Target, the probable GTP-binding protein EngB from Aliarcobacter butzleri: MTIVDAKFLQSAQSVNDSPAPNVAEVAFLGRSNVGKSSILNSLTSRNGLAKSSSTPGKTQLINYFEIKFKTKNEETPYLFARFVDLPGFGYAKVAKSLKAEWNKNLTGYLQLRPNLQIFVHLIDSRHPELEIDKNVDEFLKEIKRGDQIIVNAFTKIDKLNSSELSKLKRDYPDGIFLSNLKKRGIIDLQDKITGYLFGN

Starting binder, an 83-residue helical minibinder: MIKKVDKIIEKSPIFKKLLFLLKLQIKIFDIVESKYDKNKGNGKIGKILDFLLDFLRKFRVFLFRAMNILFIIEIKKEKKKKK

The predicted pose of the binder on its target:
Amino acid sequence: MTIVDAKFLQSAQSVNDSPAPNVAEVAFLGRSNVGKSSILNSLTSRNGLAKSSSTPGKTQLINYFEIKFKTKNEETPYLFARFVDLPGFGYAKVAKSLKAEWNKNLTGYLQLRPNLQIFVHLIDSRHPELEIDKNVDEFLKEIKRGDQIIVNAFTKIDKLNSSELSKLKRDYPDGIFLSNLKKRGIIDLQDKITGYLFGN
Amino acid sequence: MIKKVDKIIEKSPIFKKLLFLLKLQIKIFDIVESKYDKNKGNGKIGKILDFLLDFLRKFRVFLFRAMNILFIIEIKKEKKKKK
Repeated sequence: MTIVDAKFLQSAQSVNDSPAPNVAEVAFLGRSNVGKSSILNSLTSRNGLAKSSSTPGKTQLINYFEIKFKTKNEETPYLFARFVDLPGFGYAKVAKSLKAEWNKNLTGYLQLRPNLQIFVHLIDSRHPELEIDKNVDEFLKEIKRGDQIIVNAFTKIDKLNSSELSKLKRDYPDGIFLSNLKKRGIIDLQDKITGYLFGN
Repeated sequence: MIKKVDKIIEKSPIFKKLLFLLKLQIKIFDIVESKYDKNKGNGKIGKILDFLLDFLRKFRVFLFRAMNILFIIEIKKEKKKKK
């Protein structure tokens, strides 16, 4: 199945002012310069749906996008889920964890949201072993329920030579590998999401 | 229109039952998974627990598909009101 529409739904400061948990959610996490907005826009085929923002203020917002999927089943031709865009991290030079950078409302979303099913952790493929990304991965593994999965998605693989890419794929065999130039990795990510949320 | 449908669904008795079942599935999954981790080398018990985990994963997918059907029904109702 494929994404055929995407719309901004709302922002929220916490789970308490978030939309009803009436569809499954996929949360997107990454360092501020990882290319998260570009990946969200590529996944949805919508220019400008998700916007890059530095953190210009102190307000950290959860941004919800309603996603429409077209199925091959004539009786249920469409299904809905949400993509959830979380603030970038890694701004503070000394901060080494989400708990150090995010307020409790944001970490509370990750821990408490019953309809959250997938954590997509975006990692810049040029720097796959940054301490902040390792600590985020460890945090996600600590808090996730058994009915949730973590997807490690490596961005900007077009910047790697073939030796670097081969090493990355050996080190992270279950990873998704995303290029700004080619759609293959975007399709793989979409298929992983739809397969997990809705089944085959 | 989607925000209006979301608010209608929040009040729906069917949605409240589906959300309760989702929260129950989460709790049961955690219990079964904990017992599976302790017993995965224990042949017969490990196989039973693995079967239960697979069933619970499929039940979760069913719950989200049921929530989607409710969502689609309410979207269609709101479209008919906007003649």

The site on EngB combined loops, strands and the end of a helix. Binder helix 1 lay against target L9, A20 and N22, while helix 2 ran from target P21 past P114 to the R145–D147 loop. Helix 3 covered target Q117 and a largely hydrophobic surface that included L79, F80 and F198. All structures and effects on binding described here were computed, not measured.

Each design was made by editing the parent sequence, meaning the best binder up to that point.

## Design 1: I2M/D30Q

Binder I2 rested on target L9 and E66, and D30 grazed target R145 and G146. The pair of edits was predicted to be tolerated. Methionine kept only the E66 contact, glutamine stayed marginal, and binder F29 reached target D147. Neither original side chain appeared essential, but with no gain, the edits were not carried forward.

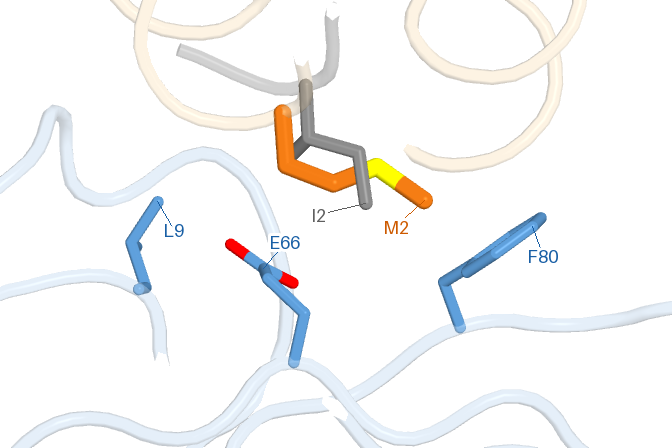
I2M beside target L9, E66 and F80, with the old side chain in gray, the new one in orange and target residues in blue. The close-ups each come from a single predicted structure, whose polar contacts are dashed; some don't hold up in repeat predictions, and the text doesn't count them.

## Design 2: L22V/E33K

In helix 2, L22 packed against target P114, whereas E33 only brushed target G146. The modelled interaction got much weaker, and the parent sequence stood. Valine lost hold of P114, lysine remained peripheral, and the distant salt bridge from binder D6 to target R82 disappeared. The shorter valine was the likelier cause, since a proline ring offers a nonpolar face that a side chain must reach, although the charge reversal was not tested alone.

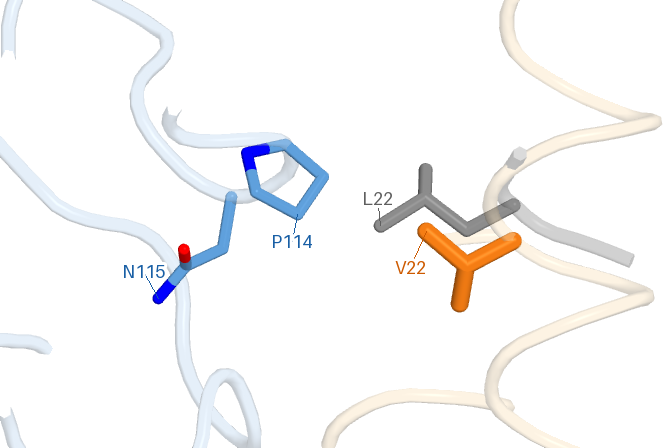
L22V with target P114 and N115.

## Design 3: R65L/M67L

Binder R65 donated a hydrogen bond to the backbone of target F198, and M67 lay on target N22. Leucine at both positions left the modelled interaction about the same and was not adopted. L67 preserved the N22 contact, while L65 traded the hydrogen bond for packing on target L79. Nonpolar contact may have compensated for the lost polar one.

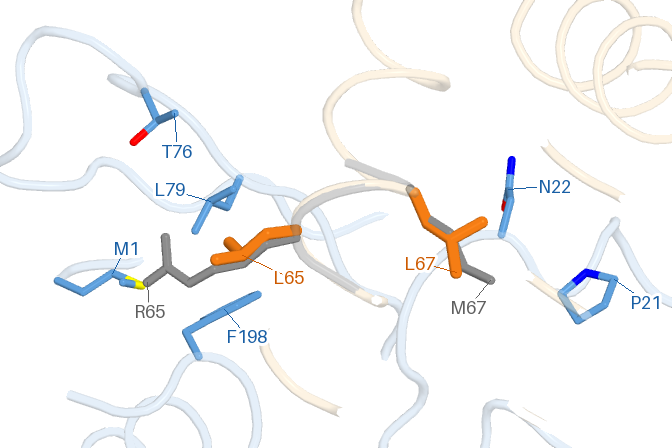
R65L/M67L among target M1, P21, N22, T76, L79 and F198.

## Design 4: K3Q/F15H

Binder K3 touched target L9, and the F15 ring covered target P21 and N22. These edits were predicted to be tolerated, without displacing the parent sequence. Glutamine hydrogen-bonded to the L9 backbone. Histidine gave up P21 but both packed against and hydrogen-bonded to N22, suggesting that a polar ring could serve beside this loop.

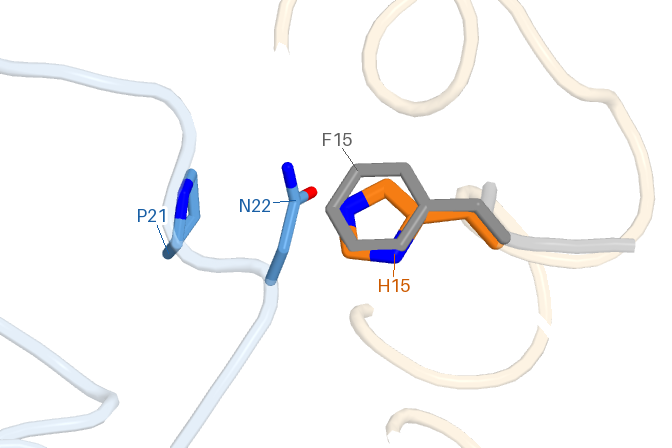
F15H beside target P21 and N22.

## Design 5: R65Y/I75E

These edits replaced binder R65, bonded to the target F198 backbone, and I75, which leaned on target F80. Predicted binding hardly moved, so the parent sequence was retained. Tyrosine kept the backbone bond and laid its ring against target L79 and F198. Glutamate made no lasting contact, so the packing at position 75 was either dispensable or offset by the tyrosine.

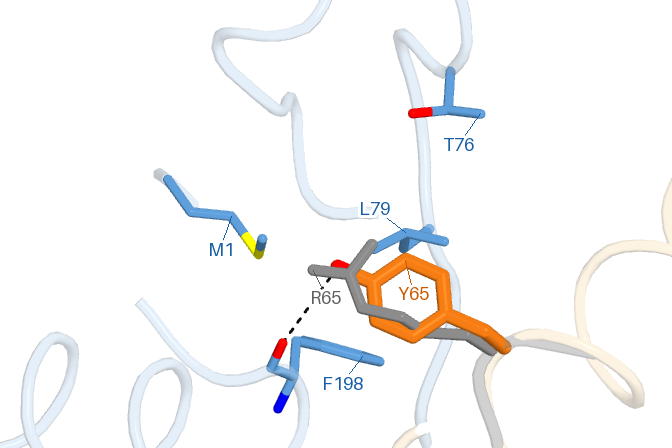
R65Y with target M1, T76, L79 and F198.

## Design 6: E10S/I72M

Binder E10 lay against target A20, and I72 against target F80. The combination was predicted to be damaging and was dropped. Serine scarcely reached A20, while methionine kept F80 and added target Y78. Lost reach at position 10 or the cost of ordering a flexible methionine could have been responsible.

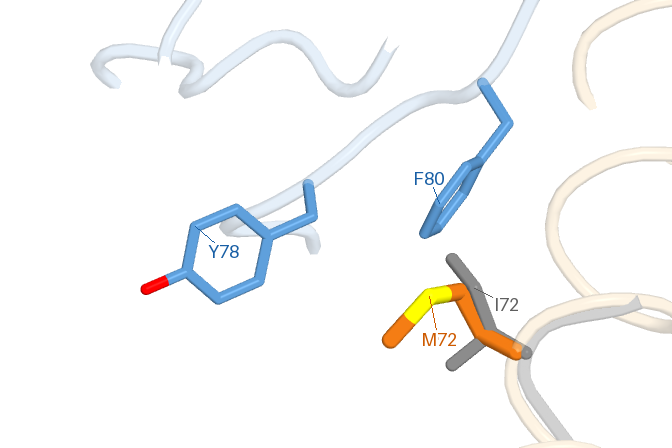
I72M beside target Y78 and F80.

## Design 7: R60I/I72Q

Binder R60 hydrogen-bonded to target Q117 and packed against Q117, D147 and Y196; binder I72 met target F80. With both replaced, the modelled interaction got weaker, and neither edit was kept. Isoleucine at 60 retained only D147, whereas glutamine still touched F80 and bonded to the target Y78 backbone. The losses pointed to position 60, where a short hydrocarbon could not satisfy polar partners.

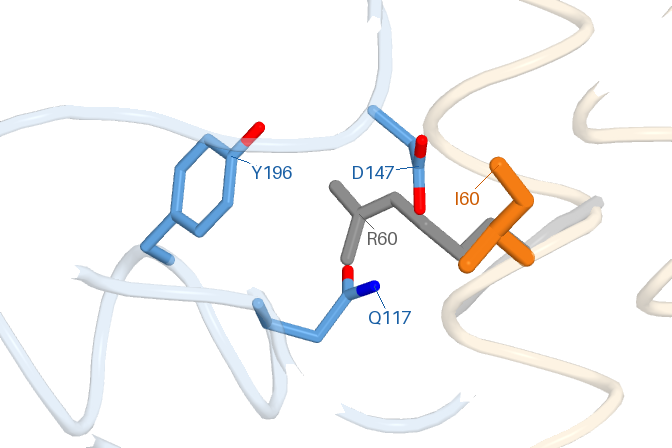
R60I with target Q117, D147 and Y196.

## Design 8: L22S/N68Y

Binder L22 sat on target P114, while N68 fitted against target L79 and F80 and hydrogen-bonded to the F80 backbone. This design was predicted to be severely damaging and was discarded. No reliable binding arrangement emerged, so new contacts could not be assigned. Serine plausibly removed the proline packing, and tyrosine may have been too bulky so close to the target strand.

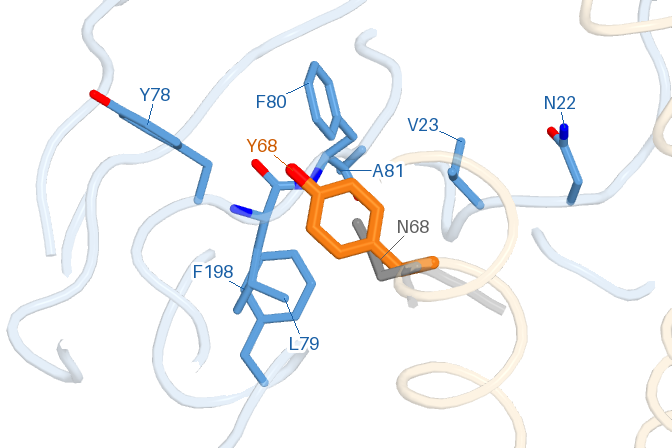
N68Y, superimposed on the parent's pose, among target N22, V23, Y78, L79, F80, A81 and F198.

## Design 9: I9V/D30K

Both binder residues were marginal, I9 near target N22 and D30 near target R145 and G146. The edits were predicted to be tolerated, leaving the parent sequence in place. Valine settled against N22 and lysine against R145, while binder Q25, F29 and E33 gained contacts with target G146 or D147. These additions did not explain the flat result.

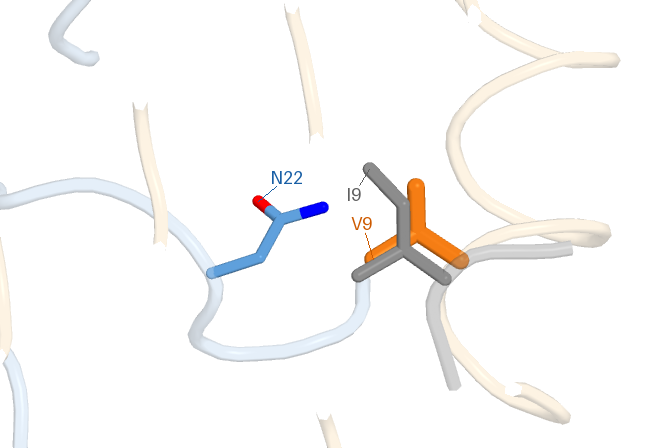
I9V beside target N22.

## Design 10: D6N/F29W

Binder D6 formed a hydrogen bond with target N22 and a salt bridge with target R82, and F29 rested on target G146. The modelled interaction got stronger, and this design became the parent sequence.

Asparagine kept the N22 bond without the salt bridge. Tryptophan spread over G146 and D147, binder Q25 bonded to target D147, and binder L22 and K23 gained contacts with target N115 and P114, respectively. Glycine leaves its backbone accessible to a broad ring, so the indole may have seated helix 2 better, though neither edit was tested alone.

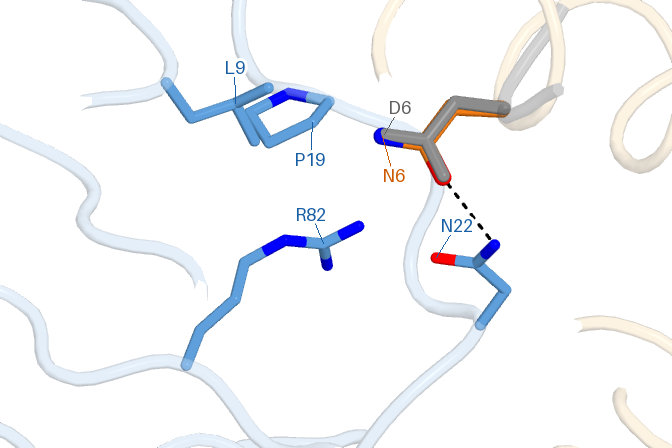
D6N with target L9, P19, N22 and R82.

## Design 11: E10D/F71M

In the new parent sequence, E10 touched target A20 and F71 touched target F80. The modelled interaction was essentially unchanged, and the edits were set aside. Aspartate still reached A20, and methionine contacted both F80 and target E66. Packing on F80 apparently did not require an aromatic partner.

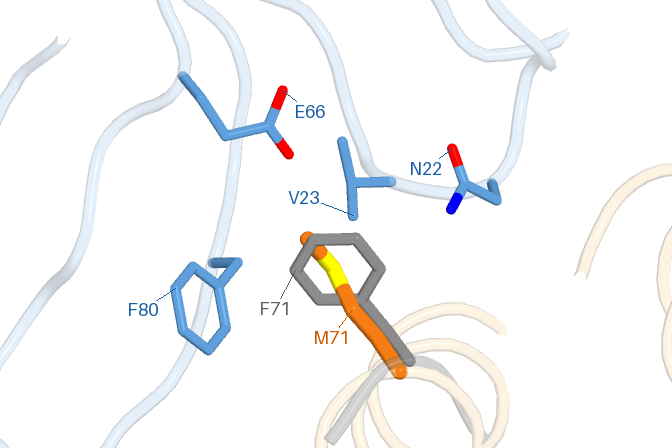
F71M among target N22, V23, E66 and F80.

## Design 12: F15N/R65V

Binder F15 covered target P21 and N22, and R65 lay along target F198, bonded to its backbone. A much weaker modelled interaction followed, so the parent sequence stayed. Asparagine only grazed N22, valine had no stable partner, and binder L22 and K23 came away from target P114. Histidine at 15 and leucine or tyrosine at 65 had been tolerated, which suggested that too little size or reach, at one or both positions, was the problem.

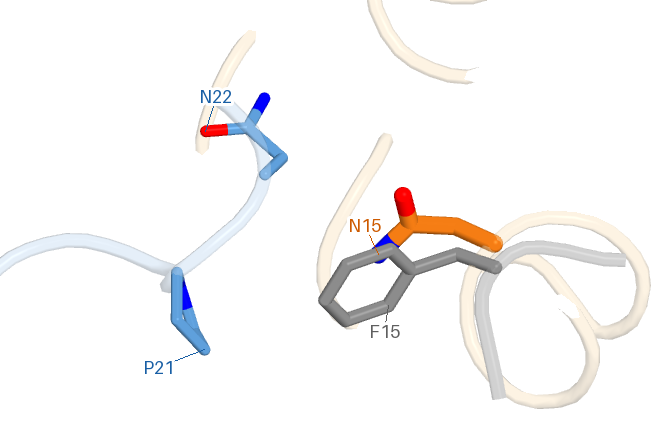
F15N beside target P21 and N22.

## Design 13: Q25S/V61I

Binder Q25 hydrogen-bonded to target D147, and V61 met target F198. The pair was predicted to be tolerated but was not kept. Isoleucine preserved the F198 contact, while both serine and binder W29 lost touch with D147. The Q25 bond therefore seemed to contribute little, unless the larger isoleucine masked its loss.

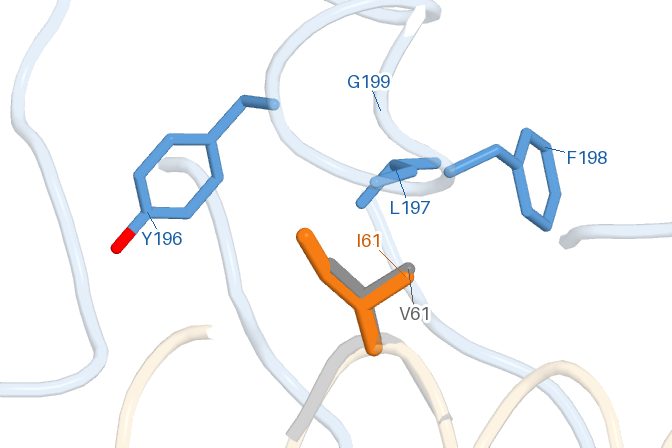
V61I with target Y196, L197, F198 and G199.

## Design 14: F64N/N68S

Binder F64 packed against target V23, A24, N115 and Q117. One turn along, N68 touched target L79 and F80 and bonded to the F80 backbone. The edits were predicted to be advantageous and joined D6N/F29W in the parent sequence.

N64 hydrogen-bonded to target Q117 and the L197 backbone while touching A24 and F198, and serine kept the F80 backbone bond. Binder R57 gained a hydrogen bond to target Q117 and a salt bridge to D147, as binder R60 released its bonds to Q117 and the target Y196 backbone. Binder D30 also bonded to the target G146 backbone. Together, the smaller side chains probably let helix 3 settle where more polar groups could pair.

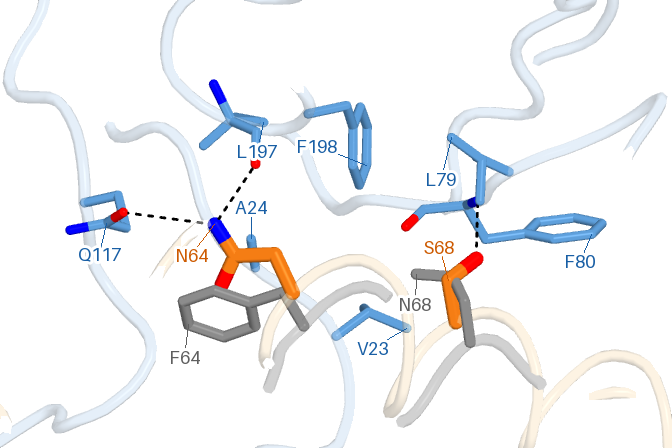
F64N/N68S among target V23, A24, L79, F80, Q117, L197 and F198.

## Design 15: M67Q/I73K

Binder M67 lay on target N22, whereas I73 had no consistent target partner. The modelled interaction held steady, and so did the parent sequence. Glutamine bonded to the target P21 backbone and touched N22 and V23, while lysine stayed clear of the interface. The new bond may only have repaid the cost of stripping water from the amide.

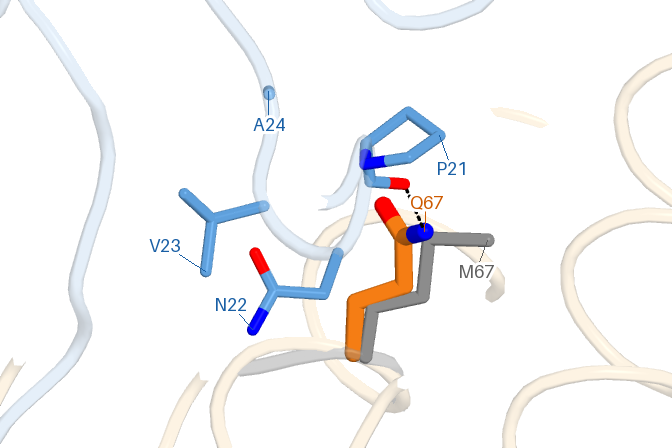
M67Q with target P21, N22, V23 and A24.

## Design 16: F15Y/R60I

Binder F15 rested on target P21 and N22. Binder R60 now bonded to the target P114 backbone, packed on Q117 and formed a salt bridge with D147. Replacing both was predicted to be strongly damaging, and the design was rejected. The binder could not be placed with confidence, leaving the cause uncertain. R60I had now appeared in two weakened designs, implicating the lost arginine, although the tyrosine hydroxyl might also have crowded the target loop.

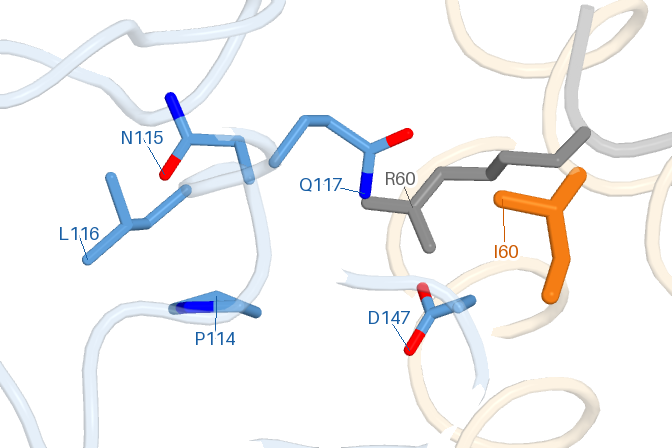
R60I with target P114, N115, L116, Q117 and D147.

## Design 17: R57L/F71Y

Binder R57 hydrogen-bonded to target Q117 and Y196 and paired with the charge of D147; binder F71 contacted target V23 and F80. The modelled interaction got weaker, and the edits were dropped. Leucine merely brushed Y196, and binder Q25 and D30 lost their bonds to the target G146–D147 loop. Tyrosine kept F80 and met target E66. Loss of the arginine network seemed the likelier cause, even though binder R60 regained its bond to Q117.

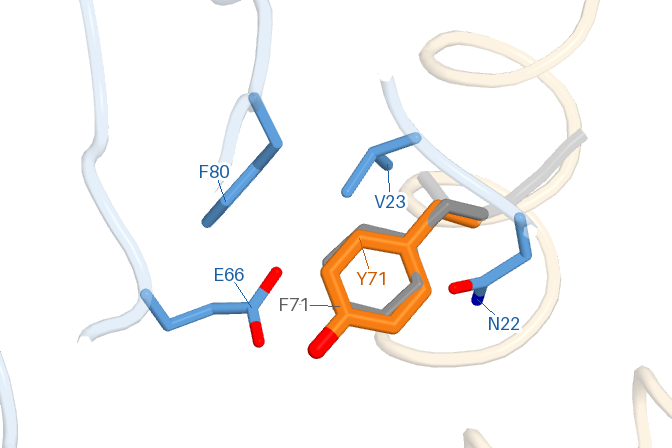
F71Y among target N22, V23, E66 and F80.

## Design 18: M67Q/I72Q

Binder M67 touched target N22, and I72 lay against target Y78 and F80. Two glutamines were predicted to be tolerated, with no advantage over the parent sequence. Each kept the earlier packing and added a backbone hydrogen bond, Q67 to target P21 and Q72 to target Y78. This supported R60I as the harmful edit in design 7, although the surrounding sequence differed.

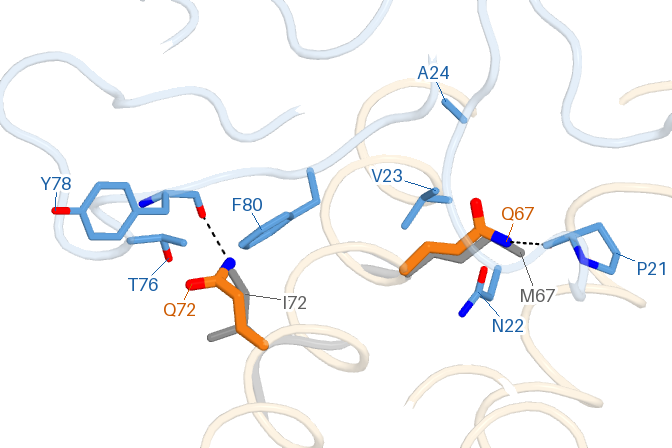
M67Q/I72Q with target P21, N22, V23, A24, T76, Y78 and F80.

## The resulting binder

Design 14, carrying D6N/F29W/F64N/N68S, was the best overall. Its modelled interaction was much stronger than that of the starting binder, and its interface was predicted with confidence.

Final sequence: MIKKVNKIIEKSPIFKKLLFLLKLQIKIWDIVESKYDKNKGNGKIGKILDFLLDFLRKFRVFLNRAMSILFIIEIKKEKKKKK

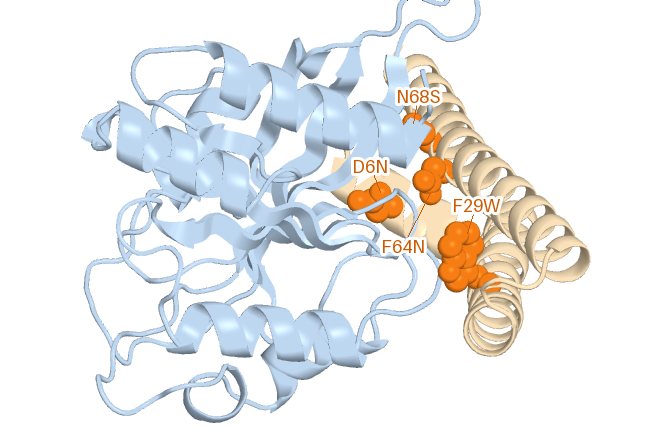
The whole final complex, with the target in pale blue, the binder in pale orange and the D6N/F29W/F64N/N68S side chains as orange spheres.

## What EngB favored in a binder

The predictions favored a polar center on helix 3. Arginines at binder positions 57 and 60 engaged target Q117 and D147, while compact hydrogen-bonding residues at 64 and 68, introduced together, reached the target backbone at L197 and F80.

Around this center, they favored side chains large enough to cover the target's loops: phenylalanine or histidine at 15 beside target N22, leucine at 22 on target P114, and tryptophan at 29 over target G146, the last tested only alongside asparagine at 6. Target F198 suited valine or isoleucine at 61, and position 65 accepted arginine, leucine or tyrosine. Positions 67, 71 and 72 allowed some variety with their packing preserved.

The edits to avoid, all inferred from paired changes, were small residues at 15 or 22, aliphatic replacements for the arginines at 57 and 60, and possibly valine at 65 or a bulky ring at 68. Extra hydrogen bonds at the rim were generally not enough to strengthen predicted binding.